Q: The target is a DNA-binding MarR family transcriptional regulator from Actinomycetes.

Target sequence: MATTTVDLTFLDEQVLRLFRALRRPGFRSRVLEGVPEIPGVGDLRVLRSVERHEARGESPSIGVVAAELEVEQSTASRAVNAVIARGLLTKASCPDDQRRSRLHLTAEGVTALNKATENRATLLAEITAAWTVDERRTLSTLLSRLLDGYDEIEAAYGAR

Starting minibinder: EKSYEEVIKEYAQLQLQRFVFYLKFRFFGEDPELIEKLEEAVKEKDYDSFKKYLKELVKKIKDYSKEQRIRIKNTKKIVEKLKQ

Modelled complex:
């Protein structure tokens, strides 16, 4: 039988290569092109972190954002406050939780994040221009299944 | 000066707008008429129609990622909150 170990090595190499490619400065510049409201990737990461929590019905604190972005509390605080000063996020206090501020996207934050999302989608469309719709769909489905697998393994180790 | 409840409803409306924008990329233009109906329903704050069209869209999705399931579940809760 053909060895599946060779196929898995190639898959692993492609996953690592994709991870590195997404960090290249040229791709980061393309994502923020024409979005002066978001001056840097650090600001975009803050906005994306808040958006992910809101999409799940949550509202993160600065500490939650810091942990998710794997940066120190002081670094996250400065980045969050800079984004608030630009009008892209707000803090809101819950009457029952006055000791914790909750972060929310403003209308301006949603608009800016949508522009950055469109830029990334345009980049992906350029990269996959010669692909069929089925090829794009298949890759998306298989990546989703792979990432679900990573999540399941992580949860199993956390449960131990 | 706005109440906490009013502020939360404003954020909920923005979350619906973001969700419909997210859907455009998920379907690659497979059902643009349904997406347009969802966009109009959000714009007009017609949450009964939005709920109807979301049900139609959900029936057409054959494979859900875990993230998509969570977003859809939360969106249904948001719609009920906004109708109150």

A: The structures and effects on binding are all a prediction model's guesses, presumably reasonable but not measured.

Q: The first mutant has E30I and N74P. Binder E30 forms a salt bridge with target R137, while N74, in helix 4, hydrogen-bonds to the backbone of target E54 and A55 and rests on A55 and R56. What happens?

A: It is far less likely to bind, by the model, which cannot place it reliably. Proline may distort the helix and cannot donate those hydrogen bonds, and isoleucine cannot form a salt bridge. Either could be responsible.

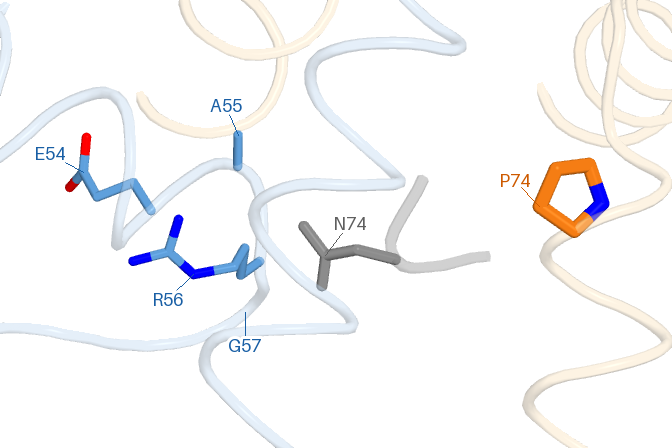
N74P, overlaid on the parent's pose near target E54, A55 and R56, with the old side chain gray, the new one orange and target residues blue. Here and below, any dashes link polar atoms that lie close in one sampled model; the text goes by what most predictions agree on, which may be fewer bonds.

Q: What about L14I with K66R? L14, in helix 1, lies against target T106, A107 and V110. K66, in helix 4, touches target D148 and pairs with E152.

A: The predicted chance of binding hardly moves, so the parent stays. I14 keeps the same neighbors, R66 pairs with target D151 instead, and binder R18 loses a hydrogen bond to target T117. Both replacements preserve the side chain's character, which probably explains the tolerance.

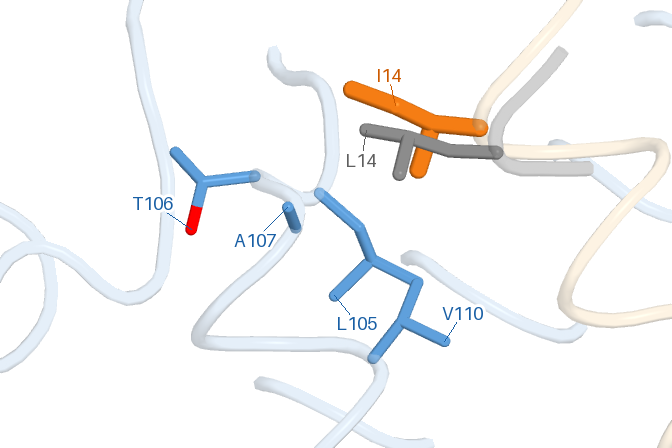
L14I beside target T106, A107 and V110.

Q: And R18Y with F25T, both in helix 1? R18 forms a salt bridge with target E51 and hydrogen-bonds to N114 and T117, near the like-charged R48. F25 covers target T117 and A121.

A: The model finds binding much less likely and offers no trustworthy pose. Tyrosine lacks arginine's charge and threonine covers less surface than phenylalanine, so both may contribute.

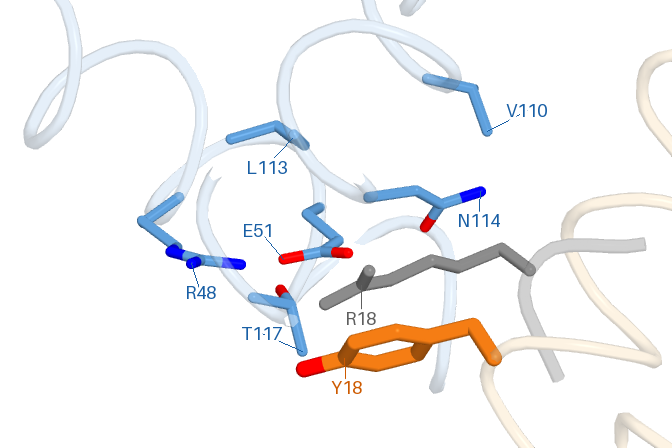
R18Y among target R48, E51, N114 and T117.

Q: Suppose F25I takes that ring off target T117 and A121, alongside K81E, at a helix 4 position with no steady target contact?

A: This mutant is more likely to bind, by the model, and becomes the parent. I25 touches only A121, binder F28 gains target A125, and binder E30 loses its bridge to target R137. The contacts do not clearly explain the gain, and neither replacement can be credited alone.

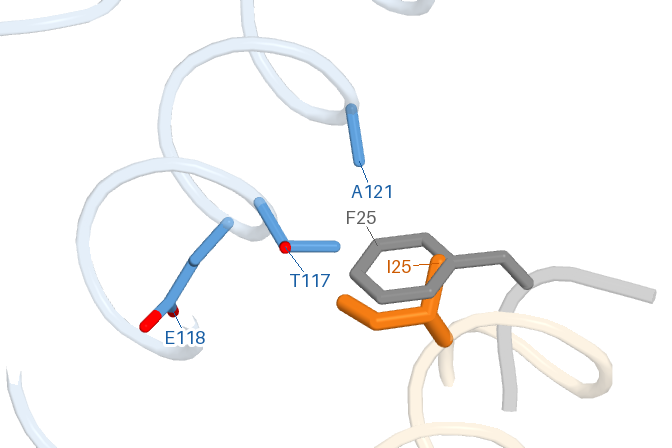
F25I next to target T117, E118 and A121.

Q: How does R18K with D63F fare? R18 holds target E51, N114 and T117 and also touches L113. D63, in a binder loop, pairs with target R137.

A: Binding becomes less likely in the prediction. K18 turns to target E54 and V110, F63 has no steady partner, and binder N74 loses part of its hold on target E54 and A55. Charge alone may be insufficient at 18, since lysine lacks arginine's branched hydrogen-bonding tip, though D63F clouds the comparison.

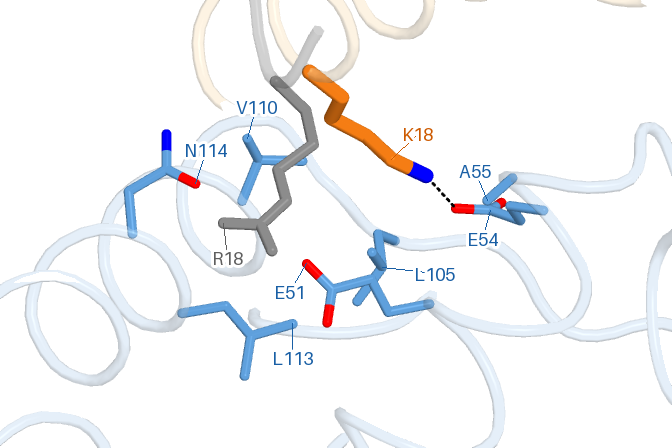
R18K with target E51, E54, V110 and N114.

Q: Take Y4F and F21K, in helix 1. Y4 sits on target S93, C94 and P95, and F21 on target N114, T117 and E118.

A: By the model, this pair is far less likely to bind, and its placement is uncertain. Y4F removes only a hydroxyl, so trading the ring at 21 for a flexible, charged chain is the likelier cause.

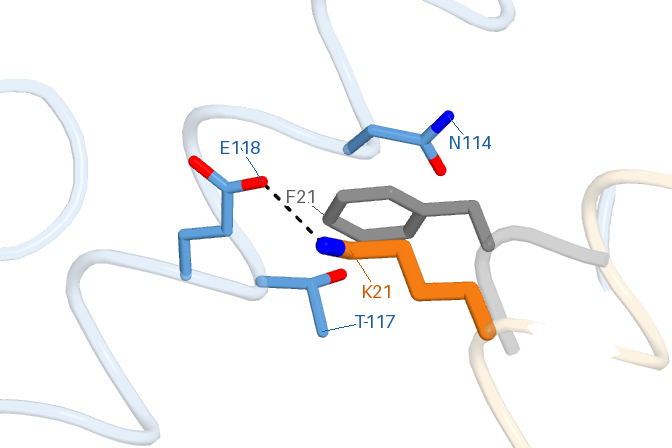
F21K by target N114, T117 and E118.

Q: What does R71I do alone? R71, in helix 4, forms a salt bridge with target E51 and leans on A55.

A: It makes binding much less likely, with no dependable pose from the model. Short, nonpolar isoleucine cannot pair with E51, which suggests that this bridge anchors helix 4.

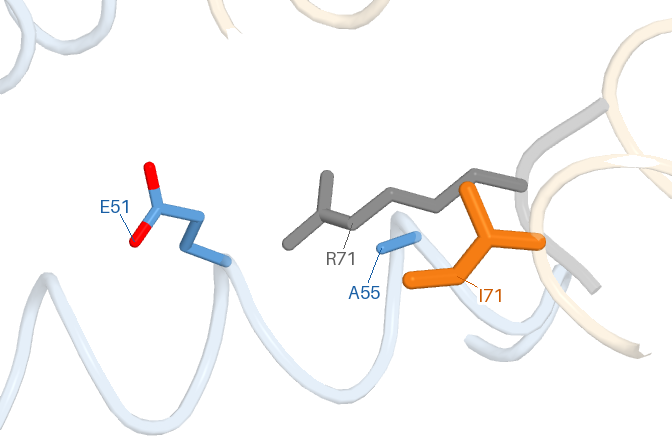
R71I near target E51 and A55.

Q: Next come Q15N and I25Y, in helix 1. Q15 touches target E54, and I25 touches target A121.

A: The mutant is predicted to be less likely to bind. N15 hydrogen-bonds to the backbone of E54 and Y25 still meets A121, but the binder's R18 loses target T117 and its F28 loses target A125. Those losses may outweigh new contacts, including the restored bridge from binder E30 to target R137.

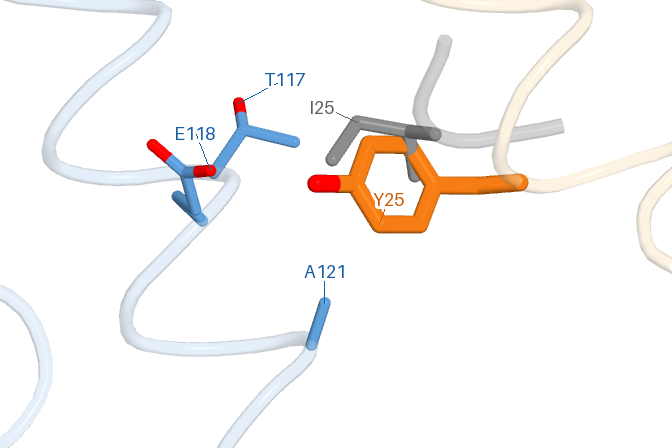
I25Y beside target T117, E118 and A121.

Q: What if F21H alone changes the ring lying on target N114, T117 and E118?

A: The modelled likelihood of binding drops sharply, and no convincing pose emerges. Histidine is smaller and more polar, so this patch seems to need a broad, hydrophobic face.

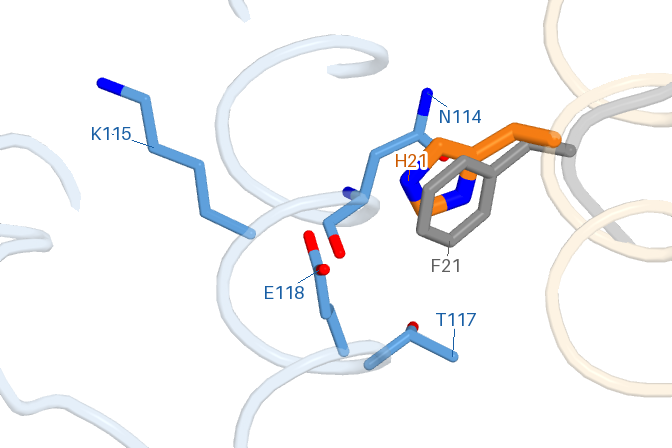
F21H, overlaid on the parent's pose at target N114, T117 and E118.

Q: And I25Y, at the contact with target A121, paired with Y4L, which replaces the ring on target S93, C94 and P95?

A: That is less likely to bind than the parent, the model says. L4 only grazes S93. Y25 reaches target E118 as well as A121, while binder F28 again loses target A125. The missing ring at 4 may matter, but tyrosine at 25 is common to this setback and the one with Q15N.

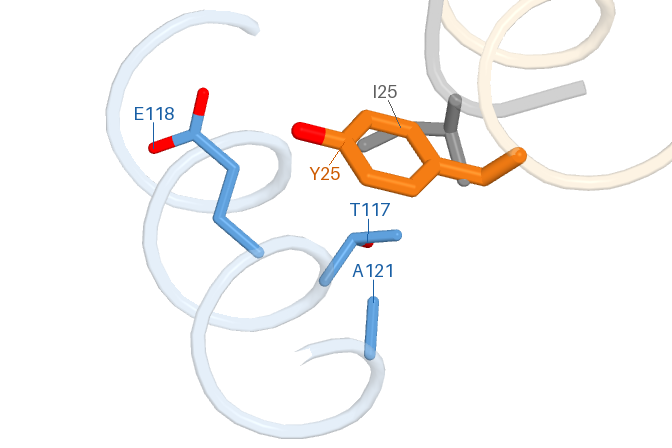
I25Y, from the mutant with Y4L, near target E118 and A121.

Q: How about R71Y, putting a ring where arginine meets target E51 and A55?

A: Binding is far less likely by the model, which settles on no clear arrangement. Tyrosine offers bulk and a hydroxyl, but apparently neither substitutes for the positive charge.

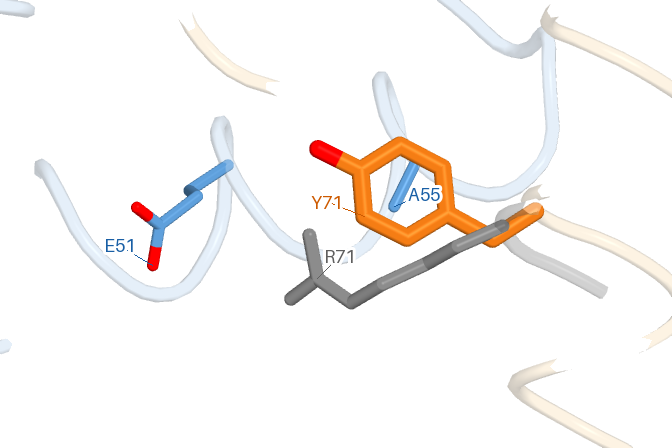
R71Y facing target E51 and A55.

Q: R18D and R71N replace both binder arginines that pair with target E51. What follows?

A: The mutant is much less likely to bind in the prediction and has no reliable pose. Both salt bridges become impossible, and aspartate would probably repel E51 as well.

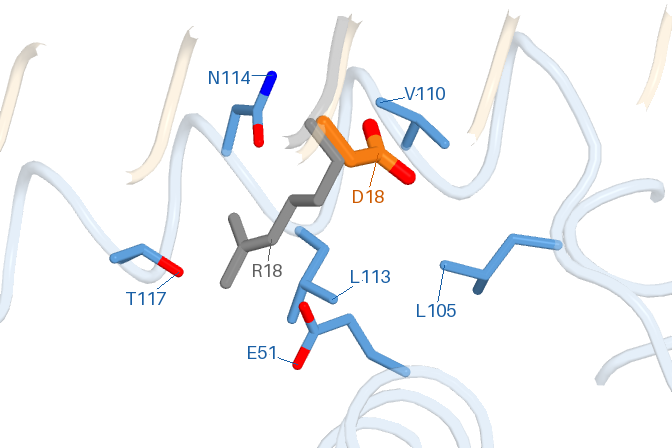
R18D, overlaid on the parent's pose near target E51, N114 and T117.

Q: What of Y22V? Y22 is in helix 1 and makes no steady contact with the target.

A: The model rates it more likely to bind, and it is the new parent. V22 has no steady contact either, while binder F21 loses target E118 and binder I25 loses target A121. The smaller side chain might let the helix settle differently, but the contacts leave the gain unexplained.

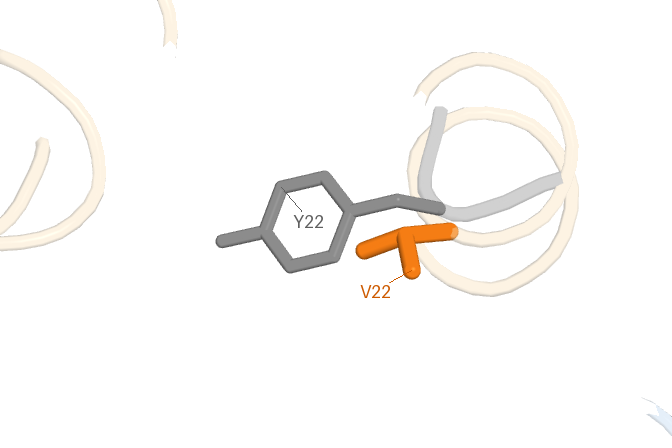
Y22V, with no target residue close enough to draw.

Q: Consider R18M, where arginine engages target E51, L113, N114 and T117.

A: Its predicted chance of binding falls steeply, and the pose is unresolved. Methionine is long and flexible but has no charge or donor groups. As a lone replacement, it points to arginine's tip as the part that matters.

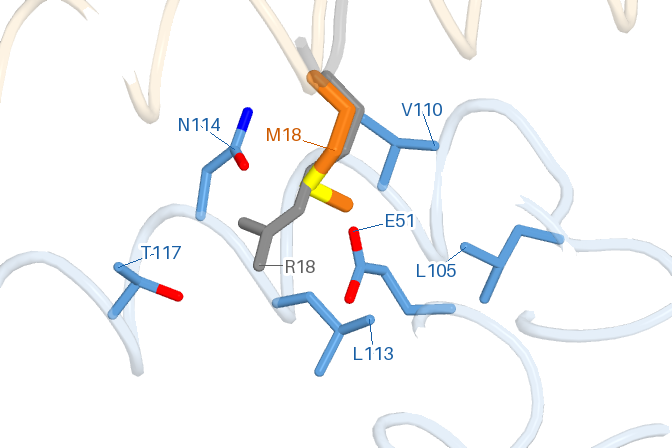
R18M among target E51, L113, N114 and T117.

Q: And D63N with R71H? In this parent, D63 just brushes target T141, while R71 still holds target E51 and A55.

A: These leave the design less likely to bind, by the model. N63 skims target R137, and H71 keeps A55 but loses the bridge to E51. Histidine is short and mostly neutral, so that loss is the probable cause, in line with the other replacements at 71.

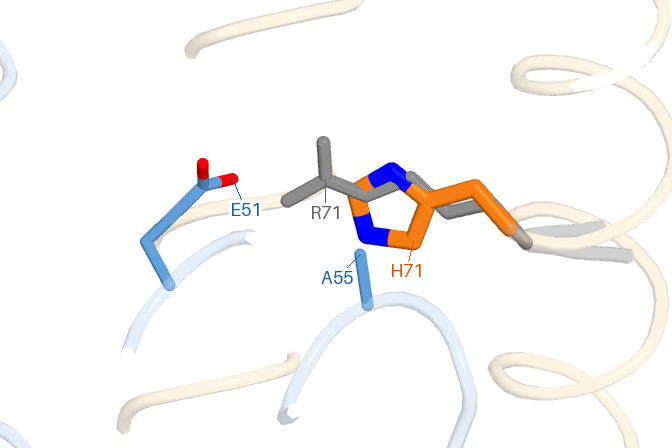
R71H beside target E51 and A55.

Q: Now I25F restores the original ring, together with I61Y. I25 currently touches target E118, and I61, in a loop, has no steady target contact.

A: This one is predicted to be more likely to bind and takes over as parent. F25 spans target T117, E118 and A121, Y61 has no steady partner, and binder E67 gains a salt bridge to target R56. Wider packing may help, but I61Y comes with it, and the opposite swap at 25 also belongs to an improved mutant.

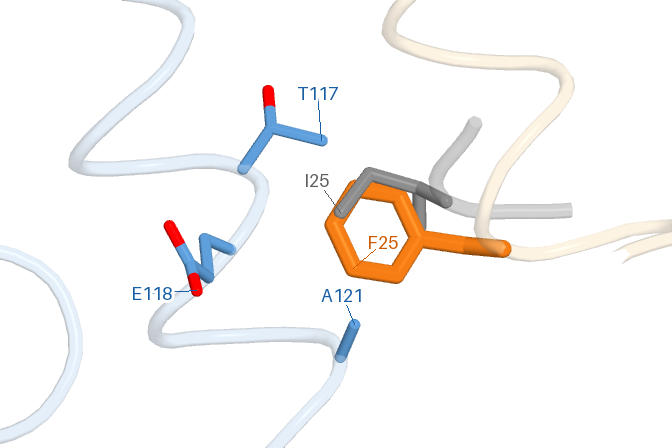
I25F against target T117, E118 and A121.

Q: What about F28M in helix 1 and Q68L in helix 4? Neither position steadily touches the target in this parent.

A: The model makes binding far less likely. Neither new residue gains a steady contact, and the bridge from binder E67 to target R56 disappears. That hardly accounts for so large a drop, so the cause is unclear.

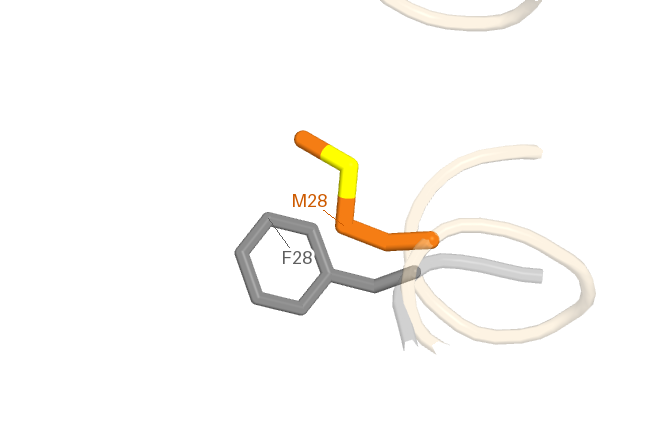
F28M, with no target residue near enough to show.

Q: And F21E, where the ring now rests on target N114 and T117?

A: It is much less likely to bind, by the model. E21 keeps N114 but brings a negative charge close to target E118. Despite some new contacts elsewhere, binder Y4 loses target C94 and P95, and binder F25 loses target T117. Repulsion probably adds to the cost of removing the hydrophobic ring.

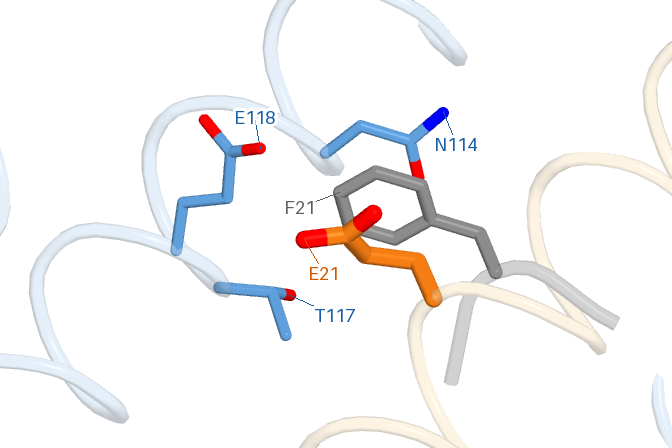
F21E near target N114, T117 and E118.

Q: Which design is best overall?

A: The parent carrying Y22V, I61Y and K81E, with position 25 back to phenylalanine. It is far more likely to bind than the start, by the model, and its predicted interface is confident. None of the three replacements steadily touches the target, so any benefit is presumably indirect.

Final sequence: EKSYEEVIKEYAQLQLQRFVFVLKFRFFGEDPELIEKLEEAVKEKDYDSFKKYLKELVKKYKDYSKEQRIRIKNTKKIVEELKQ

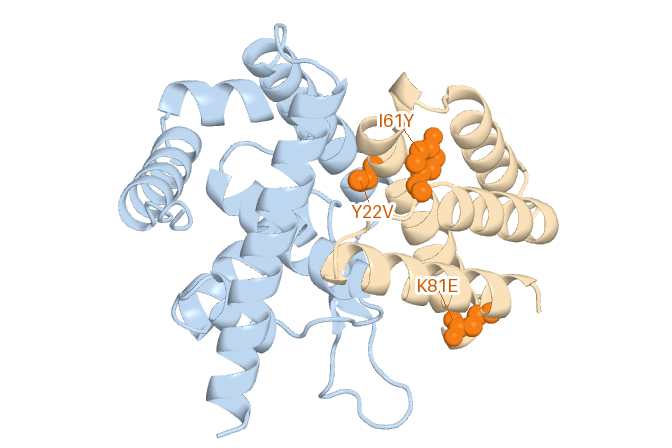
The final complex, with the target pale blue, the binder pale orange and side chains that differ from the start as orange spheres.

Q: What does this target want from a binder?

A: The predictions favor arginines at binder positions 18 and 71, both paired with target E51, with R18 also hydrogen-bonding to target N114 and T117. They favor phenylalanine at 21, lying on those same two residues. Beside it, position 25 suits a hydrophobic side chain, phenylalanine or isoleucine, facing target E118 and A121.

With less certainty, they favor keeping the aromatic Y4 on target C94 and P95, a branched hydrophobic residue at 14 against target T106 and A107, and N74 bonded to the backbone of target E54 and A55. Salt bridges from binder E30 to target R137 and binder E67 to target R56 complete the modelled interface.

They disfavor giving up either arginine or putting polar or charged residues at 21. Proline at 74, tyrosine at 25 and the F28M and Q68L pair also look best avoided, though none of those replacements appears alone.